Substitutions in a nanobody against a Neisseria DUF4258 protein

The target, a DUF4258 domain-containing protein from Neisseria polysaccharea: MYHNDTLQGGEMTKQEIIRQIRQAAASGKILYTQHAIERMQQREISRLMVVQCLLAGTSTRPAFHNTAHQTYECRISHYAAGTNYDVVAAISPQRPDAIIVTVINTDDRD

The starting binder, a nanobody of 124 residues: QVQLVESGGGLVQPGGSLRLSCAASGFTLKNSSVAWFRQAPGKEREGVSWLSGNGESTTYVDSVKDRFTISRHNANNTVYLQMNMLKPEDTAIYYCAAAGGDDYMEFFGALDYWGQGTQVTVSS

The site on the target takes in helix residues H35, R39 and R43, strand residues including F64, N66, E73, R75, V101 and T102, and loop residues including R61, H69 and R109. The binder meets it mainly through its CDR3 loop. Numbering runs sequentially along each chain and follows no antibody scheme.

Nothing here was measured: every structure and every effect on binding is a computed prediction. Each mutant is made from, and compared with, the best design so far, called the reference. All substitutions are in the binder, and lie in CDR3 unless placed elsewhere.

Mutant 1 is F108->L. Binder F108 packs against target F64 and N66, and its backbone hydrogen-bonds to E73. Is this substitution predicted to strengthen binding?

Result: No, predicted binding gets weaker, and the mutant cannot be placed reliably on the target. The ring may supply packing that the loop, in its present form, cannot spare.

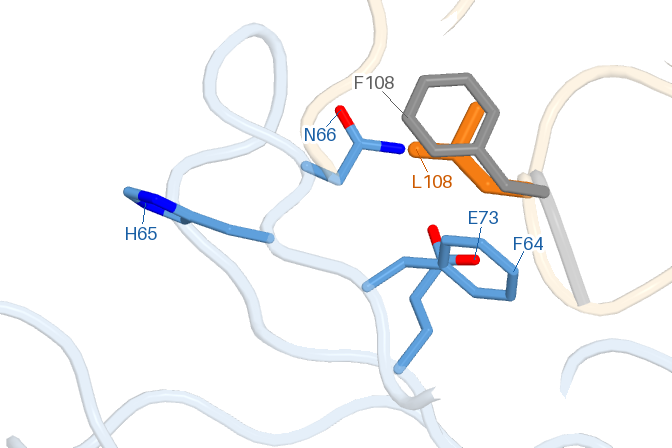
F108->L beside target F64, N66 and E73, with the old side chain in gray, the new one in orange and target residues in blue. Dashes in these pictures mark polar contacts in a single prediction; the text follows the consensus of the predictions, so the two can differ.

Mutant 2 is F107->L. Binder F107 rests against target H69, E73 and V101. Is the target expected to be bound less tightly afterwards?

Result: Yes, less tightly in the model, which finds no dependable binding position. Leucine is hydrophobic too, but probably lacks the breadth to span these residues as a flat ring does.

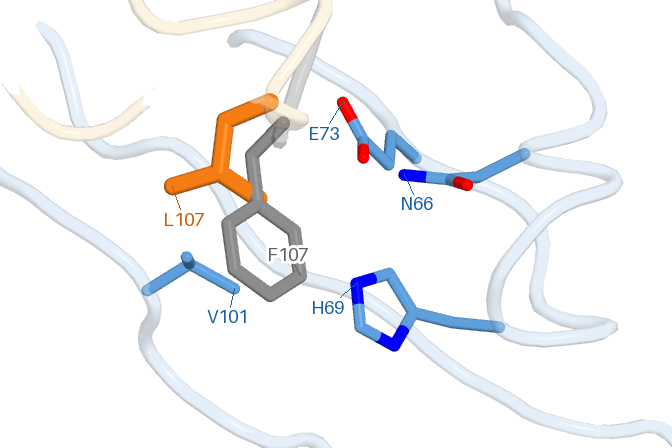
F107->L with target H69, E73 and V101.

Mutant 3 is E106->P. Binder E106 hydrogen-bonds to target H69 and, through its backbone, to N66. Would proline make the modelled binding worse or better?

Result: Worse, with the modelled placement uncertain. Proline removes the carboxylate and the backbone NH while stiffening the loop, so both hydrogen bonds may suffer.

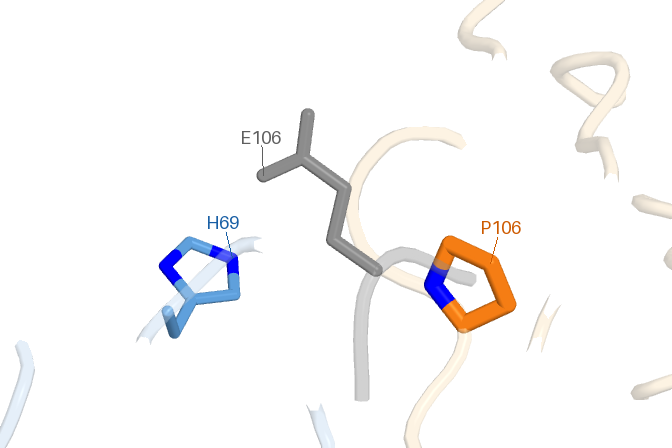
E106->P overlaid on the reference pose, near target H69.

Mutant 4 is D103->W. Binder D103 forms salt bridges with target R39 and R43. Is this mutant predicted to hold the target more tightly?

Result: Seemingly not; its predicted grip loosens and no clear complex emerges. A bulky, neutral ring cannot balance the arginines' charge, which likely explains the loss.

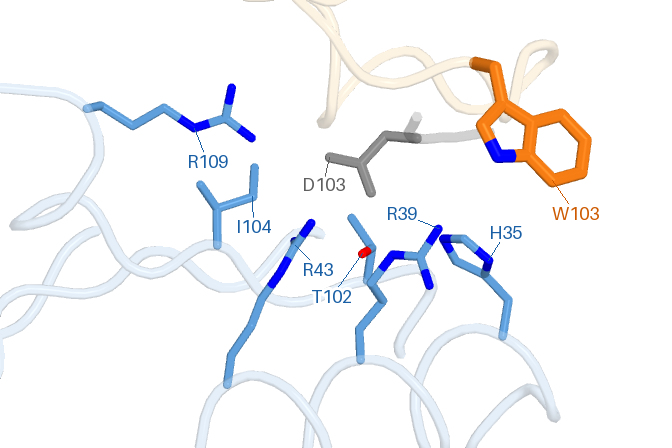
D103->W overlaid on the reference pose, with target H35, R39 and R43.

Mutant 5 is E106->T, at the binder residue that hydrogen-bonds to target N66 and H69. Does threonine strengthen computed binding?

Result: No, computed binding weakens and the pose is unreliable. Threonine keeps a backbone NH yet falls short as proline does, suggesting that the carboxylate facing H69 matters.

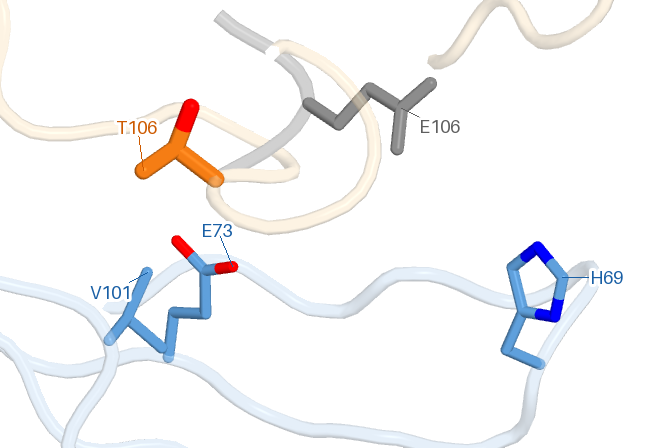
E106->T with target H69, E73 and V101.

Mutant 6 is D103->G, removing the side chain that pairs with target R39 and R43. Will the target be bound less tightly in the model?

Result: Yes, less tightly, and the model settles on no convincing arrangement. Since both a large and a tiny neutral residue do poorly, the missing charge is a likelier cause than crowding.

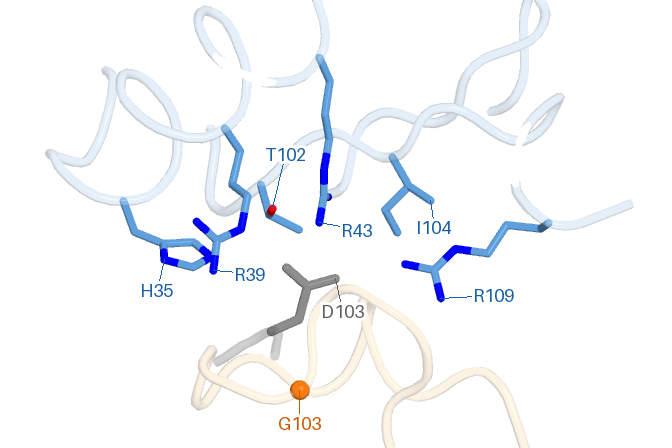
D103->G overlaid on the reference pose, with target H35, R39 and R43.

Mutant 7 is D103->E, again at the binder's partner for target R39 and R43. Would it make predicted binding worse or better?

Result: Better, by prediction. E103 keeps both salt bridges, adds one to target R109, and hydrogen-bonds to target H35 and T102. The extra methylene apparently carries the same charge within reach of more partners. This mutant becomes the reference.

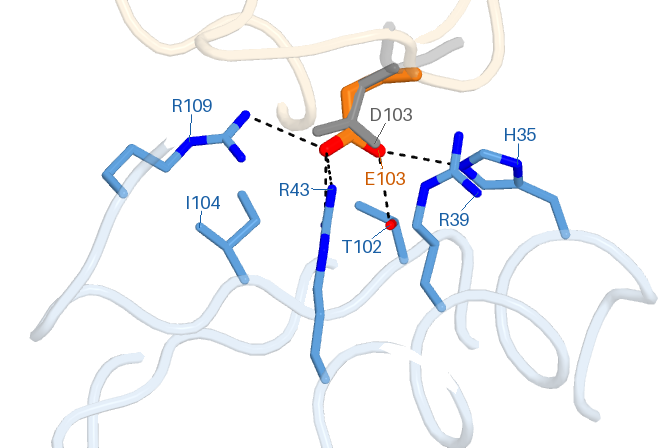
D103->E among target H35, R39, R43, T102 and R109.

Mutant 8 is Y104->K + G109->D. Binder Y104 packs on target H35 and makes a backbone hydrogen bond to it, while the backbone of binder G109 bonds to target E73 and R75. Does this mutant hold on more tightly in the model?

Result: Seemingly not; its modelled grip loosens sharply, leaving no trustworthy pose. Lysine brings positive charge toward an arginine-bearing helix, and aspartate puts negative charge near target E73. Either could be responsible.

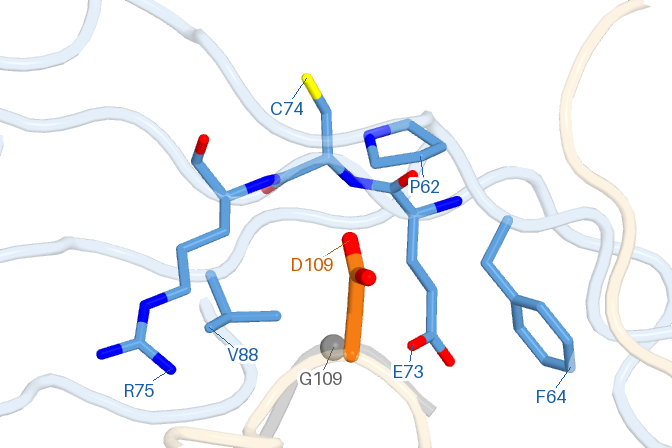
G109->D with target E73, C74 and R75.

Mutant 9 is N31->R + G101->D + F108->L + G109->A. Binder N31, in CDR1, has no lasting contact, and G101 only grazes target R109. Binder F108 packs on target F64, N66 and E73, and the backbones of F108 and G109 bond to E73, with G109 also bonding to R75. Is the combination predicted to strengthen binding?

Result: Yes, it strengthens predicted binding, and all four substitutions enter the reference. Binder D101 forms a salt bridge with target R43, binder E103 now packs on target T102, and R31 makes no steady contact. L108 still packs on F64 and N66, while A109 packs on E73 and C74. Both keep their backbone bonds to E73, though the bond to R75 is not seen here.

The new salt bridge and the alanine methyl are plausible contributors, but neither is tested alone. F108->L was unfavorable by itself in the starting design, so its effect may depend on its neighbors, or the other changes may outweigh it.

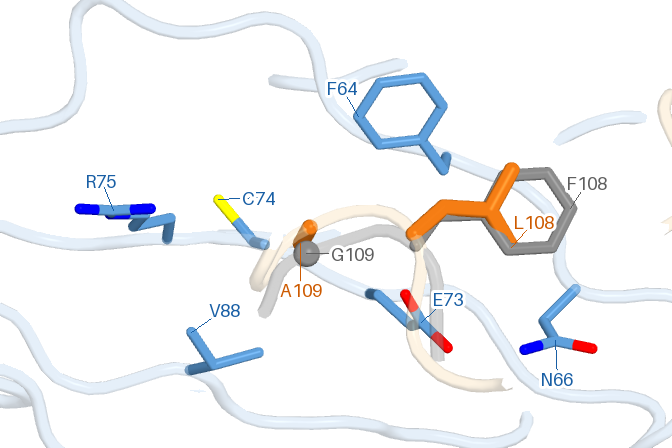
G109->A and F108->L against target F64, N66, E73 and C74.

Mutant 10 is G100->K + Y104->V. Binder G100 has no stable contact, and Y104 lies against target H35. Is the target expected to be bound less tightly?

Result: No, more tightly in the prediction, and both substitutions are kept. Binder K100 packs on target R109, presumably through its hydrocarbon stretch, and V104 still covers H35, so that contact seems not to need a ring. The binder loses the D101 salt bridge to target R43 and the E106 hydrogen bond to target H69, so the contacts explain the gain only in part.

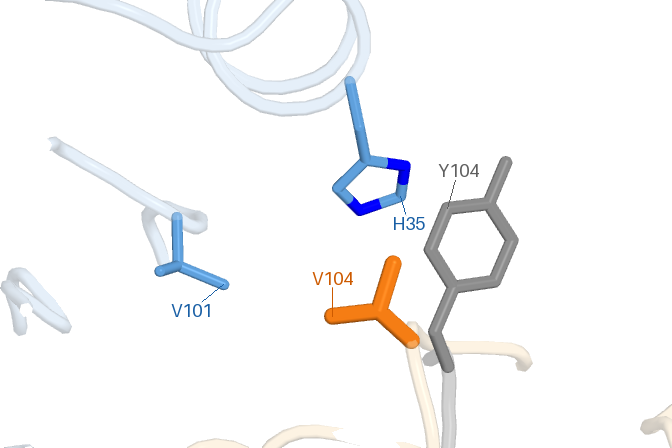
Y104->V beside target H35 and V101.

Mutant 11 is K100->T + D101->Q + Y113->L. All three binder residues meet target R109: K100 packs on it, D101 now forms a salt bridge with it, and Y113 brushes it. Would modelled binding be worse or better?

Result: Much worse, as modelled. T100 scarcely reaches R109, L113 has no steady contact, and Q101 hydrogen-bonds to the backbone of target N105 instead. Binder D102 gains a salt bridge to target R39, but L108 loses its packing on target N66, and A109 a backbone bond that the reference makes to target R75. Giving up both charge pairing and packing at R109 may unsettle the whole loop, though no single substitution can be blamed.

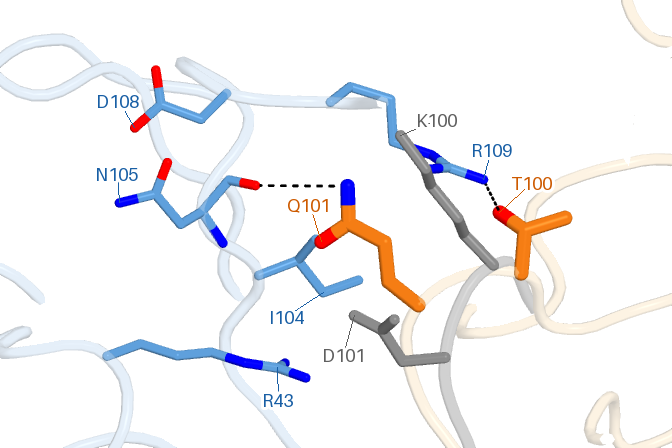
D101->Q and K100->T near target R43, N105 and R109.

Mutant 12 is D101->G + D102->W + F107->L. Binder D101 pairs with target R109, the D102 backbone bonds to target R39, and F107 packs on target H69, E73 and V101. Is this mutant predicted to hold on more tightly?

Result: Seemingly not; the predicted grip is far looser, with no credible placement. Two acids disappear from beside the arginines, together with a ring whose replacement was already unfavorable alone. All three may contribute.

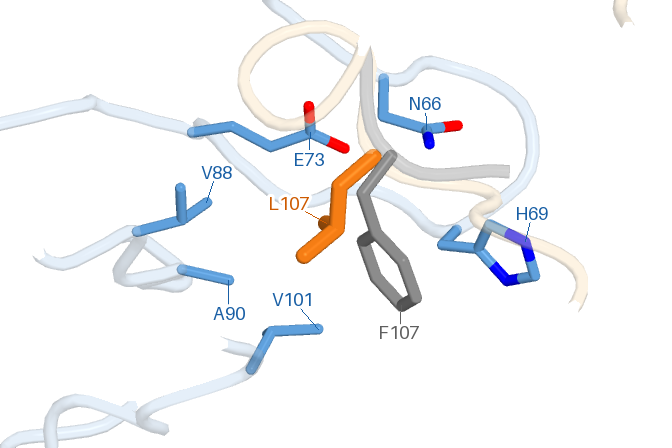
F107->L with target N66, H69, E73 and V101.

Mutant 13 is L111->Y. Binder L111 makes only glancing contact with target R61 and R75. Does tyrosine strengthen computed binding?

Result: Yes, computed binding strengthens, and Y111 joins the reference. Its contact with those arginines is just as faint, so the effect may be indirect, through loop shape. Binder D101 now packs on target R39 and forms salt bridges with R39 and R43, while E103 gives up those bridges and D102 loses its backbone bond to R39.

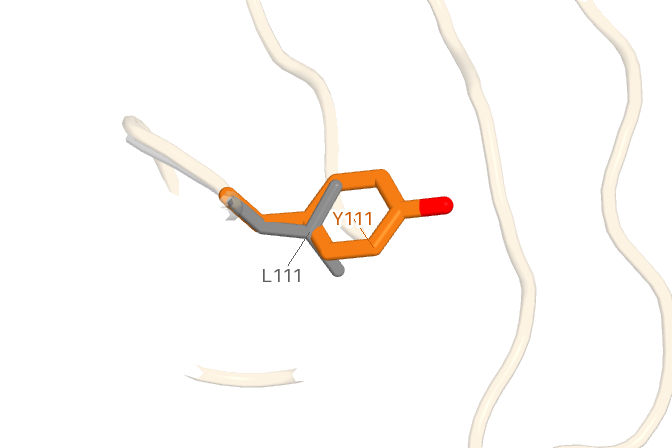
L111->Y, with no target residue near enough to draw.

Mutant 14 is L29->V + N54->S + E106->D. Binder L29 in CDR1 and N54 in CDR2 have no steady contacts. E106 packs on target H69, hydrogen-bonds to it once again, and makes a backbone bond to target N66. Will the target be bound less tightly in the model?

Result: No, more tightly in the model, and all three are carried forward. D106 keeps the same contacts, while V29 and S54 gain none, so the contacts do not explain the improvement. Unlike proline and threonine, aspartate preserves the carboxylate that H69 appears to favor.

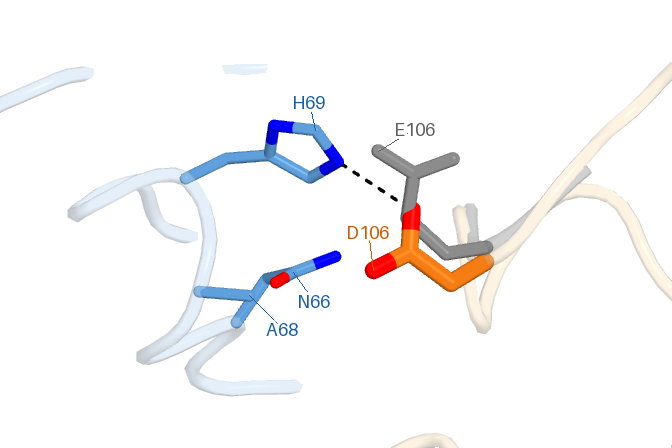
E106->D beside target N66, A68 and H69.

Mutant 15 is G55->D, at a CDR2 position with no lasting target contact. Would predicted binding be worse or better?

Result: Neither; the prediction is about the same, and the reference stands. D55 also finds no steady partner, so added negative charge probably helps only where it meets a suitable target residue.

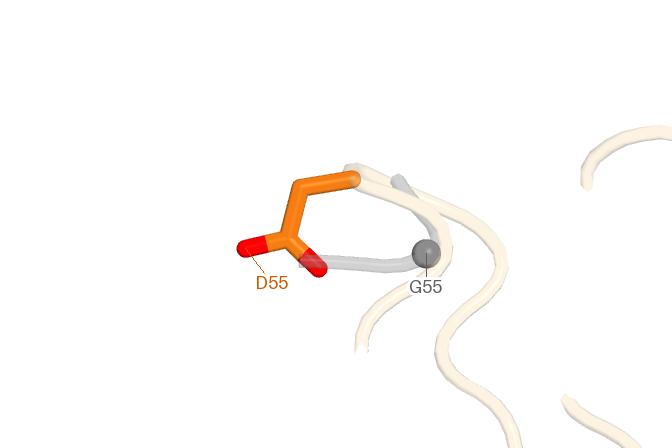
G55->D, with no target residue close enough to show.

Mutant 16 is D102->Q + F107->Y + A110->L + D112->A. Binder D102 now forms a salt bridge with target R39, and F107 packs on target H69, E73 and V101. Binder A110 lightly touches target R75, V88, T102 and I104, while D112 has a salt bridge to R75 and a backbone bond to R61. Is this mutant expected to hold on more tightly?

Result: Seemingly not; its expected grip loosens greatly, and its position on the target is uncertain. Two salt-bridging acids are removed, and the added hydroxyl and larger leucine may crowd the interface. Their separate effects are unknown.

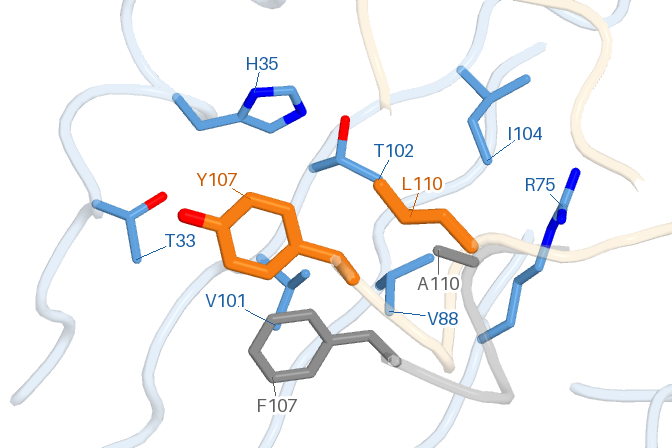
F107->Y and A110->L overlaid on the reference pose, with target R75, V88, V101, T102 and I104.

Mutant 17 is E56->L. Binder E56, in CDR2, makes no steady contact with the target. Is leucine predicted to strengthen binding?

Result: No, predicted binding stays about the same, and the substitution is not kept. L56 has no steady contact either, which likely makes its chemistry unimportant to this interface.

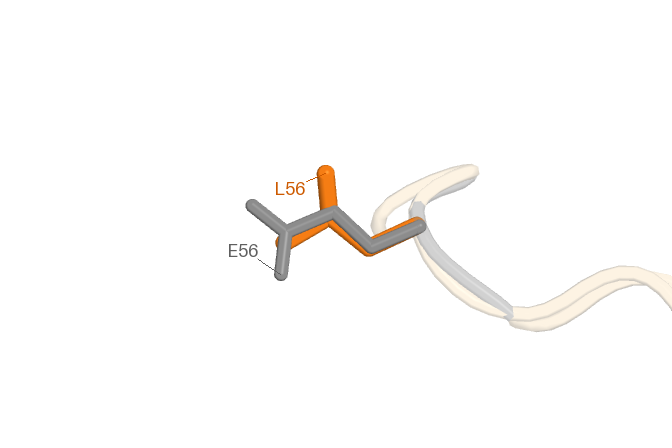
E56->L, with no target residue within drawing range.

Mutant 18 is D102->E. Binder D102 forms a salt bridge with target R39. Will the target be bound less tightly in the model?

Result: No, about equally tightly as modelled, so D102 stays. E102 makes no steady contact, and binder D101 loses a hydrogen bond to target T102. The D102 bridge may be dispensable because D101 also engages R39.

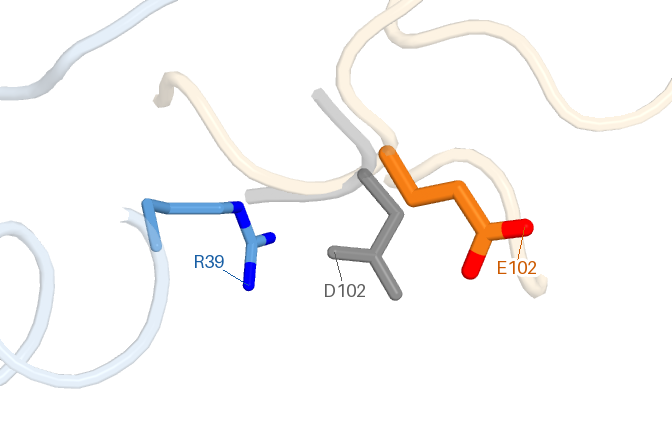
D102->E near target R39.

The best design overall is mutant 14, which has a confidently modelled interface and is predicted to bind far better than the start. It carries L29->V + N31->R + N54->S + G100->K + G101->D + D103->E + Y104->V + E106->D + F108->L + G109->A + L111->Y.

Its sequence: QVQLVESGGGLVQPGGSLRLSCAASGFTVKRSSVAWFRQAPGKEREGVSWLSGSGESTTYVDSVKDRFTISRHNANNTVYLQMNMLKPEDTAIYYCAAAKDDEVMDFLAAYDYWGQGTQVTVSS

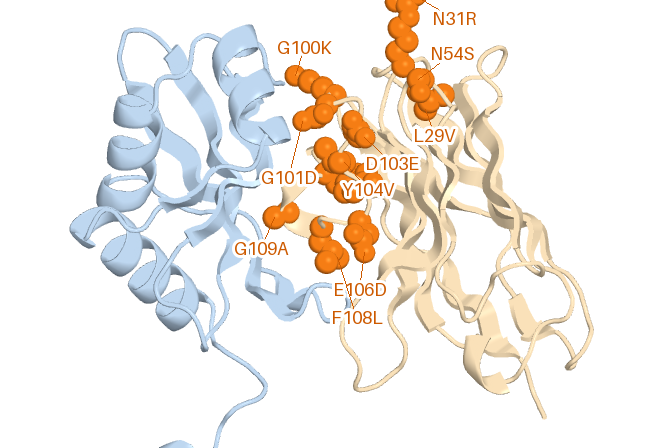
The final complex, with the target in pale blue, the binder in pale orange and side chains that differ from the start as orange spheres.

The predictions favor a binder whose CDR3 presents acids to the target's arginines. In the final design, binder D101 pairs with target R39 and R43 and hydrogen-bonds to H35 and T102, D102 adds a bridge to R39, and D112 pairs with R75. Glutamate is preferred at binder position 103, although it ends with only a backbone bond to target H35. An acid is also favored at binder position 106, facing target H69.

Along the target's strands, the predictions favor binder F107 against H69, E73 and V101, a hydrophobic residue at 108 against F64 and N66, and a small one at 109, with the backbones of 108 and 109 bonding to E73. Framework W114 of the binder also packs on target F64, and tyrosine is favored at binder position 111, perhaps indirectly.

They argue against neutralizing binder position 103 or 106, shrinking F107, and combinations that strip several acids from CDR3 or bring like charges together. Single substitutions at binder positions 55 and 56 offer little predicted benefit.